# A nanobody interface with a general stress protein

## The starting design

The target is a general stress protein from Nitriliruptoria, possibly a single domain of it, and the binder is a 125-residue nanobody (VHH). All structures and binding effects described here come from computation, not measurement.

Target sequence: MSDDARTLDEVLEGERIAMLVTPDQRARPMAILDHEGVRLWFLTNRGAEWVDELATPTPMTVAISDPQDATFVSLTGTARTSSDRALIGRLWSPSLEAWFDGPDDPDVVALEVEVIEGEYWDGPGTGVGRTLRGLAGALTGEGRRTMGEQGDVTT

Starting nanobody: QVQLVESGGGSVQAGGSLRLSCAASGNISDLNIVGWFRQGPGKEREGVASITTRKGVTYYTDSVKGRFTISQDNAKNTIYLQMNSLKPEDTAMYFCAGSEAFSPGWEKEEVYAYWGRGTQVTVSS

The two are predicted to dock like this:
């Protein structure tokens, strides 16, 4: 059982729509455009009020629900925006031309989430989350749940 | 906080026309895409048409191309669906939907965060 724990990259295989939850507890759907290791990337409109008001870095929760394969993910981390045109160009696809003029459009900003903790649920009937393997904050998994730590074992 | 309310549904003979309206109660400029979904009897809900609010780029499912036109009136916070040459297979509950997301897949329900309660369209042969 311990050998079947999944990394973040493994859990996020395929196209995923996430709910991004900001500290004011509001949430919006957003496509994960790329992921590597503990990082997720999105693109968004710099002019949106919620983006303009983000502290950088800001705490962020990323939630994914895919009932089709009974896969659910809860990630906690920090987010920051970036106007780095090389990054935005790597994330860019032609489908985004419906919203923006191109990767050099000044209204396009990247949002990078660095995941610190995460749990996932997969497969029918699992009620207990598994800790993602290989998160940067942690060696976190079961070792972090030692006697002196609280709050992340249930729910 | 955006609330969406549809109107303009009704009954019409095949070949007729209807115009659906979707009024937004919040600031529609906070949304990035708005569109219409429909659910026919015994069917899954499907995307019909969408429009990006910033650039006005439109998308249509194949079965309505050339017959339906989506448009936007920002001054009235309203999205319209003009439905011409209606067919019995267009019979469905039509839902307005909107999102703050920038996501591929205009037809995917999970992209849309805000939904109206729907308006019924019935097309008789």
């Amino acid at each position: 059982m311990s050998d079947d724990a999944r990394t973040l990259d493994e859990v996020l295989e395929g196209e995923r729509i996430a709910m991004l939850v900001t500290p004011d507890q509001r949430a919006r759907p957003m496509a994960i455009l790329d992921h590597e290791g503990v990082r997720l990337w999105f693109l968004t409109n710099r002019g949106a009020e919620w983006v303009d008001e983000l502290a950088t870095p800001t705490p962020m929760t990323v939630a994914i629900s895919d009932p089709q394969d009974a896969t659910f993910v809860s990630l906690t981390g920090t987010a920051r925006t970036s106007s780095d045109r090389a990054l935005i160009g790597r994330l860019w696809s032609p489908s985004l031309e419906a919203w923006f003029d191109g990767p050099d459009d000044p209204d396009v900003v990247a949002l990078e989430v660095e995941v610190i903790e995460g749990e996932y649920w997969d497969g029918p009937g699992t009620g207990v989350g598994r800790t993602l393997r290989g998160l940067a904050g942690a060696l976190t998994g079961e070792g972090r749940r030692t006697m002196g730590e609280q709050g992340d074992v249930t729910t | 906080q955006v609330q969406l309310v549809e109107s303009g549904g009704g009954s019409v003979q095949a070949g007729g026309s209807l115009r659906l309206s979707c009024a937004a109660s919040g600031n529609i400029s906070d949304l990035n895409i708005v569109g219409w979904f429909r659910q026919g009897p015994g069917k899954e809900r499907e995307g019909v048409a969408s429009i990006t609010t910033r650039k006005g780029v439109t998308y249509y499912t194949d079965s309505v191309k050339g017959r339906f036109t989506i448009s936007q009136d920002n001054a009235k916070n309203t999205i319209y669906l003009q439905m011409n040459s209606l067919k019995p297979e267009d019979t469905a509950m039509y839902f307005c939907a909107g999102s703050e997301a920038f996501s591929p897949g205009w037809e995917k329900e999970e992209v849309y965060a805000y939904w109206g309660r729907g308006t019924q369209v019935t097309v008789s042969s």

Residues are numbered sequentially along each chain, not by an antibody scheme. The binder's CDR2 loop lies against the target's helix around A98 and W99, with R54 and K55 reaching acidic residues in the loop that follows. From CDR3, F102 rests among target L43, T44, N45, W99 and F100, while E100 pairs with target R28. Each candidate is compared with the parent, the best design up to that point.

## CDR2 and the middle of CDR3

The first candidate combines R54K and V57D, and predicted affinity falls. In the parent, R54 lies against target F100 and forms salt bridges with target D105 and D107, while V57 touches target A98. The candidate yields no reliable pose, so its contacts are unknown. Lysine keeps the positive charge and aspartate adds a negative one where valine met a nonpolar residue, but their effects cannot be separated.

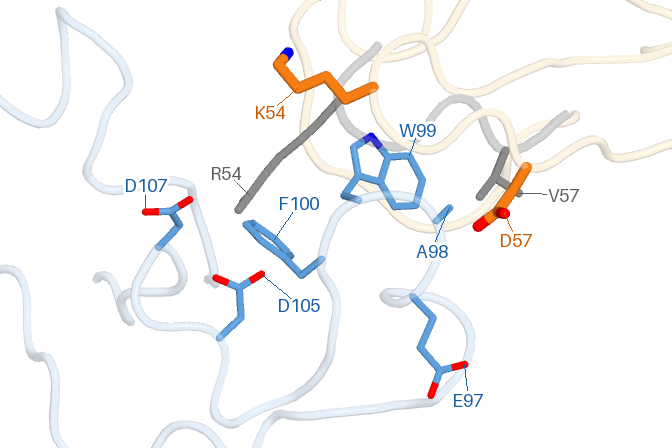
R54K and V57D near target A98, F100, D105 and D107, with old side chains in gray, new ones in orange and target residues in blue. Each close-up shows one of several predicted models, with close polar atoms joined by dashes; the text goes by what most predictions agree on, which may be fewer bonds.

F102W is predicted to be tolerated, with no clear gain, and the parent stays. Tryptophan keeps the phenylalanine's contacts and also reaches target L96 and V108. This largely hydrophobic site apparently accepts a bigger ring without rewarding it.

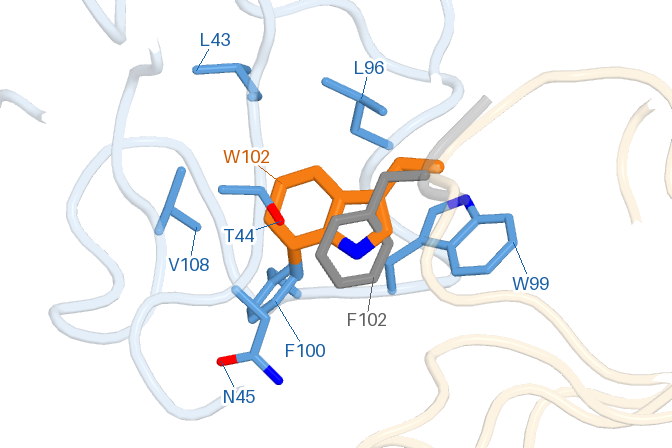
F102W among target L43, T44, N45, L96, W99, F100 and V108.

With S103G, predicted affinity rises, and this candidate becomes the parent. Serine only grazes target I17, A31 and W99, and glycine is similarly marginal near L96 and W99. The binder's F102 gains contact with target L96 and loses N45, and its A101 loosens from target P29. Glycine may let the loop settle by relieving crowding or allowing a different backbone shape.

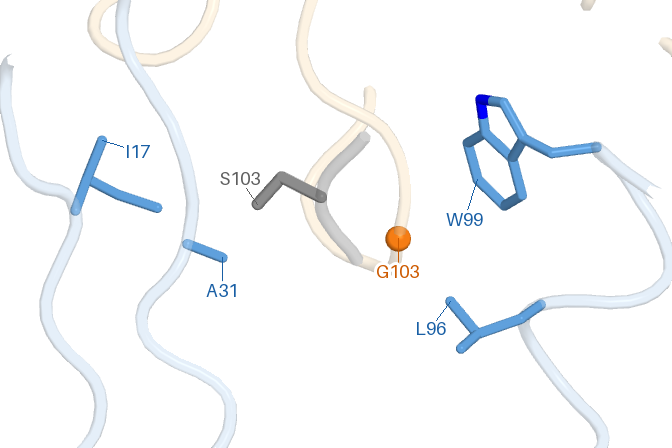
S103G beside target I17, A31, L96 and W99.

## CDR3 along the target's strands

The V111Q candidate is predicted to bind more weakly. Valine sits against target I17, whereas glutamine merely brushes I17 and P29. A polar amide is probably a poor partner for this nonpolar patch.

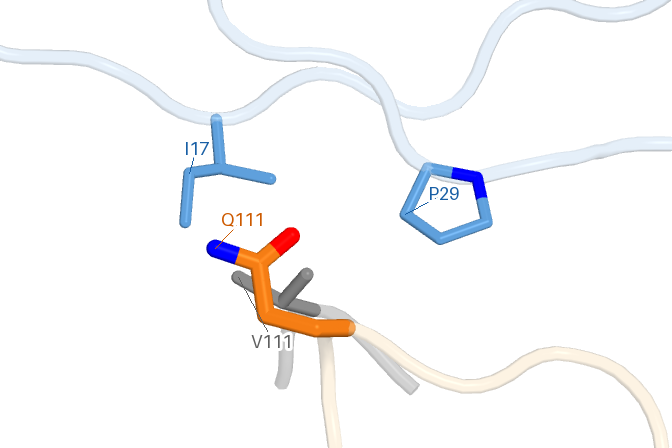
V111Q near target I17 and P29.

E100P leaves predicted affinity about level and is not kept. The salt bridge to target R28 gives way to proline contacts with R28 and P29. Binder N27 gains a hydrogen bond to target E49, and binder A101 a backbone hydrogen bond to target W99, while F102 loses target L96. Either the salt bridge contributes little or the new contacts offset its loss.

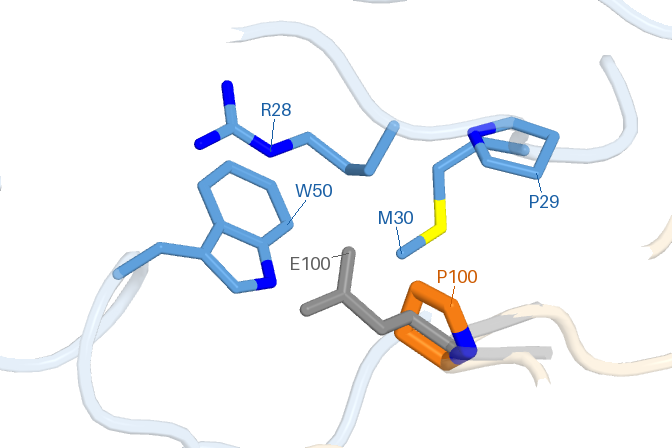
E100P with target R28, P29, M30 and W50.

## CDR2 at the acidic loop

R54Y is predicted to be damaging. Tyrosine still lies against target F100 and forms a hydrogen bond with D107, but a neutral ring cannot reproduce arginine's salt bridges to target D105 and D107. The lost charge is a likely cause.

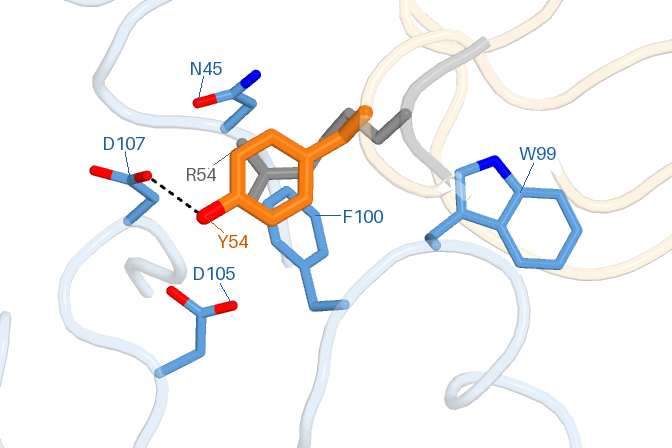
R54Y facing target F100, D105 and D107.

Predicted affinity also falls with R54I. No dependable pose emerges, so the new contacts cannot be read. Isoleucine is short, branched and uncharged, and presumably cannot engage the aspartates as arginine does.

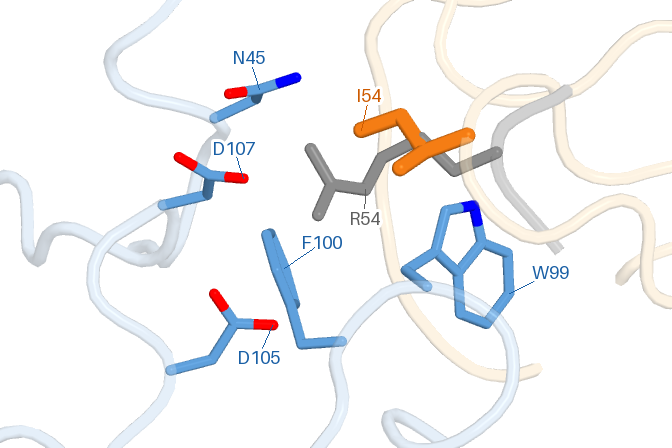
R54I near target W99, F100, D105 and D107.

## CDR3 beside I17 and the target's helix

The V111L candidate is predicted to bind more tightly and becomes the parent. Leucine, like valine, contacts target I17, and its longer nonpolar side chain may fit there better, consistent with the glutamine result. Elsewhere, binder E44 gains a hydrogen bond to target Q68, P104 meets target L33, and K108 bonds to the backbone of target E15. The binder also gives up the E100 salt bridge, F102's contact with target L96 and R54's close packing with target D107.

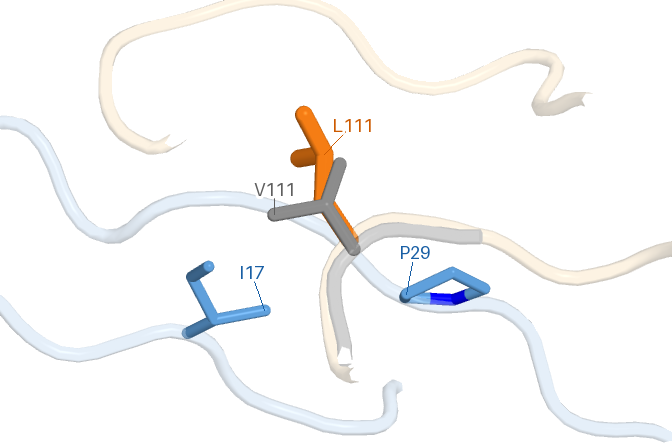
V111L beside target I17 and P29.

Combining V57I with G105S lowers predicted affinity sharply. Isoleucine keeps valine's contact with target A98, while serine has no persistent contact where glycine lightly touched target I17. The binder's K55 loses its contact with target A98, and the E44 and P104 contacts disappear. Either substitution could have disturbed its loop.

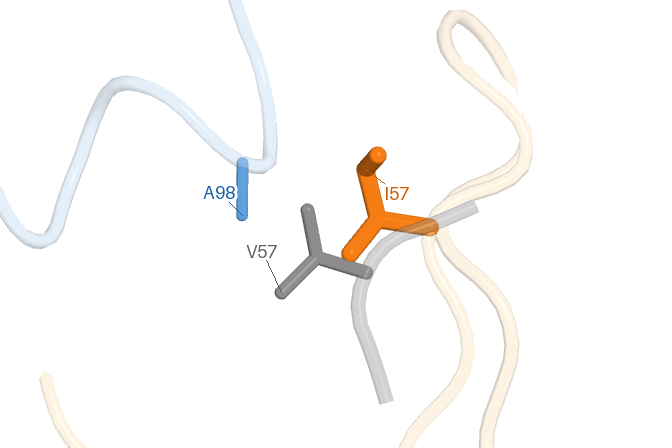
V57I next to target A98.

G103M is predicted to be severely damaging. Glycine lies at the edge of contact with target A31, L96 and W99, and methionine, despite its size, only skims L96 and W99. The binder's E44, P104 and K108 contacts are lost, although the E100 salt bridge returns. The loop may have to move to accommodate the side chain.

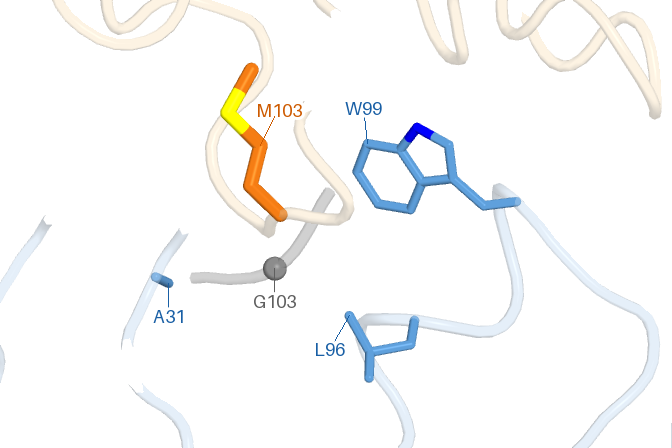
G103M near target A31, L96 and W99.

G103A also lowers predicted affinity, though less steeply. Alanine retains glycine's faint contacts, but the same E44, P104 and K108 contacts go, while binder Q1 and N27 engage target R26 and E49. With serine, methionine and alanine all behind glycine, this position seems to need minimal bulk or glycine's backbone freedom.

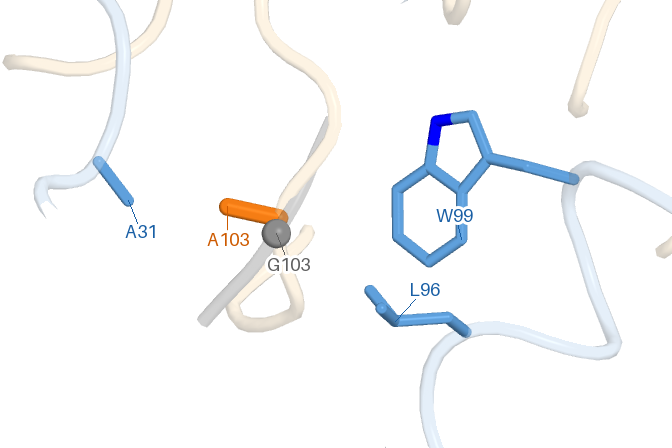
G103A near target A31, L96 and W99.

## Charged and polar positions in CDR2 and the CDR3 flanks

The candidate carrying R54K and E110W is predicted to bind much more weakly. Lysine preserves the salt bridges to target D105 and D107 but loses arginine's contact with target F100. Tryptophan keeps glutamate's contact with target I17 and adds P29. The loss could reflect the missing flat guanidinium group, the bulky new ring, or both.

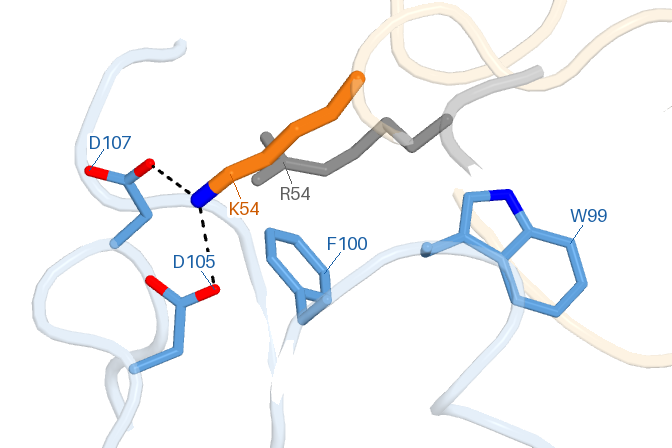
R54K with target W99, F100, D105 and D107.

With K55M, predicted affinity falls. Methionine lies along target A98, W99 and F100 as lysine does, but forms neither the salt bridge to target D101 nor the hydrogen bond to the backbone of target E97. The comparison suggests that lysine's charged tip matters in addition to its hydrocarbon stem.

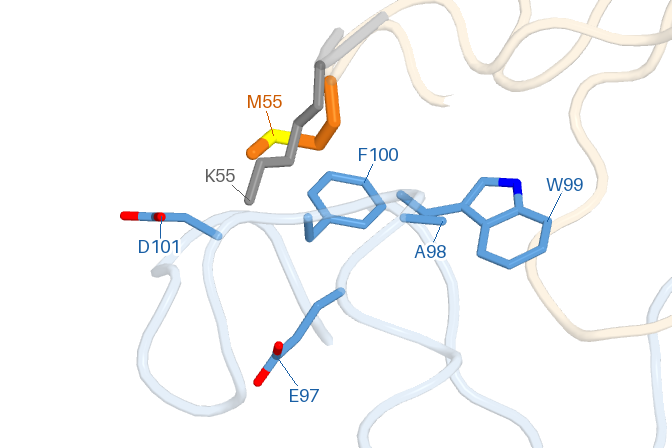
K55M along target E97, A98, W99, F100 and D101.

A101L is predicted to weaken binding. Alanine is in slight contact with target P29, M30 and W99, and the leucine variant makes a backbone hydrogen bond to W99 without gaining side-chain packing. CDR1 gains contacts with target E49 and W99, while the binder's E44, P104 and K108 lose theirs. These exchanges do not clearly explain the result.

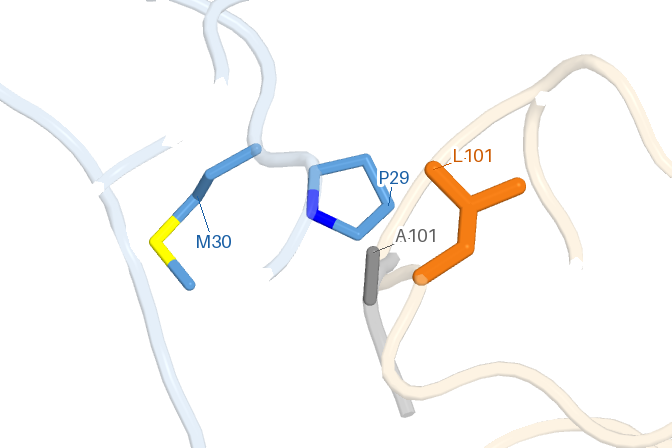
A101L beside target P29 and M30.

T52R causes a large fall in predicted affinity. Threonine forms a hydrogen bond to the backbone of target A98 and nestles against A98 and W99. Arginine instead bonds to the backbone of target E97, contacts A98 through F100, and pairs with target D101. The pose shifts, binder K55 loses its own bond to E97, and R54 loses its salt bridge to target D107. The long side chain seems to compete for partners its neighbors already serve.

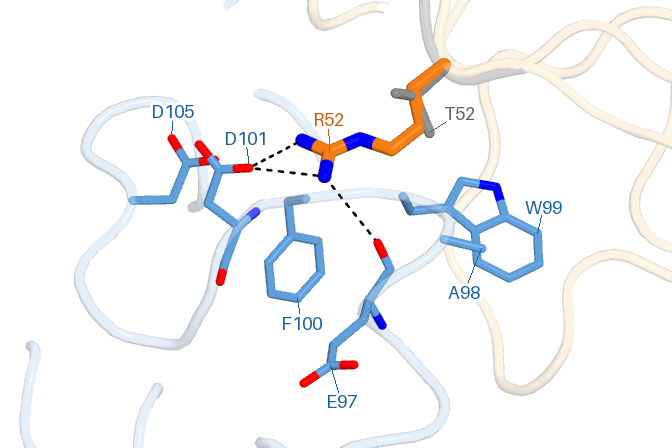
T52R near target E97, A98, W99, F100 and D101, with the old binder laid onto the new pose.

The E110L candidate is predicted to bind more weakly. Both side chains contact target I17, and the only contact lost is the hydrogen bond from binder E44 to target Q68. The contacts offer no clear explanation.

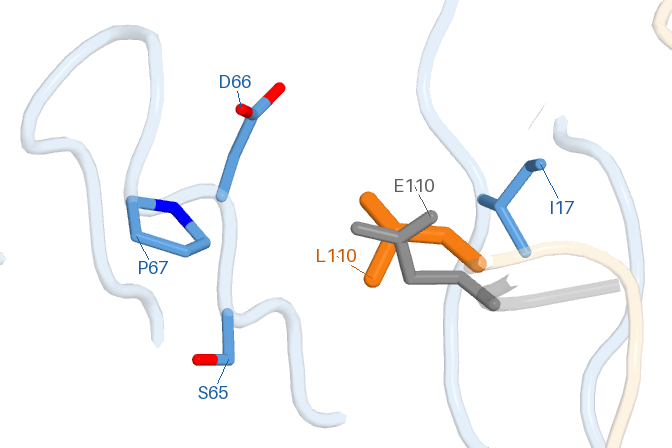
E110L with target I17, S65, D66 and P67.

## CDR3 at L43 and I17

With F102V and G105L together, predicted affinity rises sharply, and the candidate becomes the parent. Valine retains phenylalanine's contacts with target L43, T44, W99 and F100. Leucine lies against target R16 and I17, where glycine only grazed I17. Binder N27 and D30 gain hydrogen bonds to target E49, although D30 also comes near its like charge.

A smaller residue at 102 and more nonpolar surface at 105 may seat the loop better, but neither is tested alone. The binder's E44, P104 and K108 contacts vanish here too, so their loss is a doubtful explanation for the earlier setbacks.

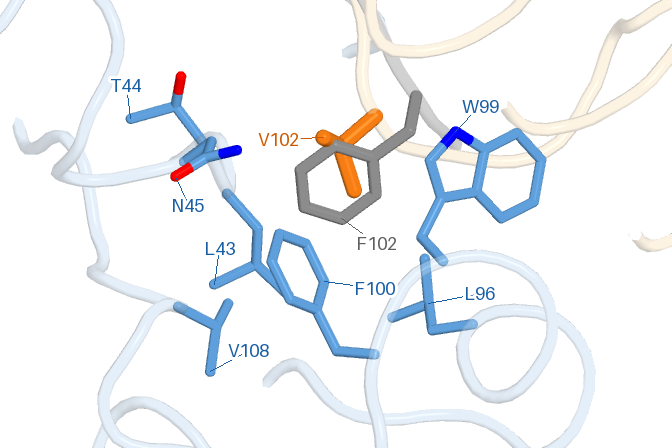
F102V among target L43, T44, W99 and F100.

E110A leaves predicted affinity essentially unchanged, and the parent is retained. Glutamate and alanine both make only glancing contact with target I17 and P29, although binder L111 loses contact with target M30. In this parent, the charge at 110 appears dispensable.

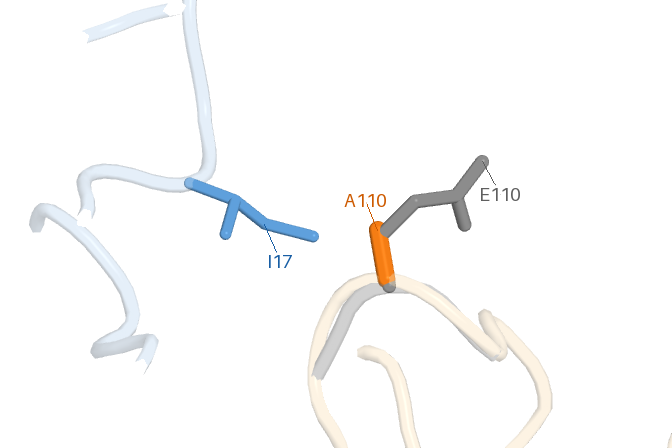
E110A beside target I17.

## The resulting interface

The best design carries F102V, S103G, G105L and V111L. It is predicted to bind much more tightly than the starting nanobody, and its interface is modelled with confidence.

Final nanobody: QVQLVESGGGSVQAGGSLRLSCAASGNISDLNIVGWFRQGPGKEREGVASITTRKGVTYYTDSVKGRFTISQDNAKNTIYLQMNSLKPEDTAMYFCAGSEAVGPLWEKEELYAYWGRGTQVTVSS

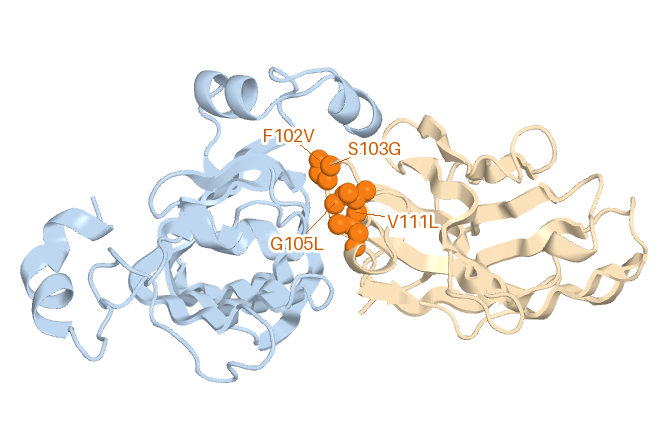
The final complex, with the target in pale blue, the binder in pale orange and side chains that differ from the start as orange spheres.

## What the target wants from a binder

Against the target's helix and acidic loop, the predictions favor the original CDR2: a compact, hydrogen-bonding T52 beside target A98, R54 reaching target D105 and D107, and K55 reaching target D101. Both basic residues combine charge pairing with contact against target F100.

In CDR3, the predictions favor glycine at 103, alanine over leucine at 101, and leucine at 111 against target I17, M30 and A31. They also favor, as a pair, valine at 102 by target L43 and W99 and leucine at 105 by target R16 and I17. The glutamates at 100 and 110 appear less critical, accepting proline and alanine respectively.

The predictions argue against removing the charge at 54 or 55, or placing arginine at 52, a side chain at 103, glutamine at 111 or a large hydrophobic residue at 110.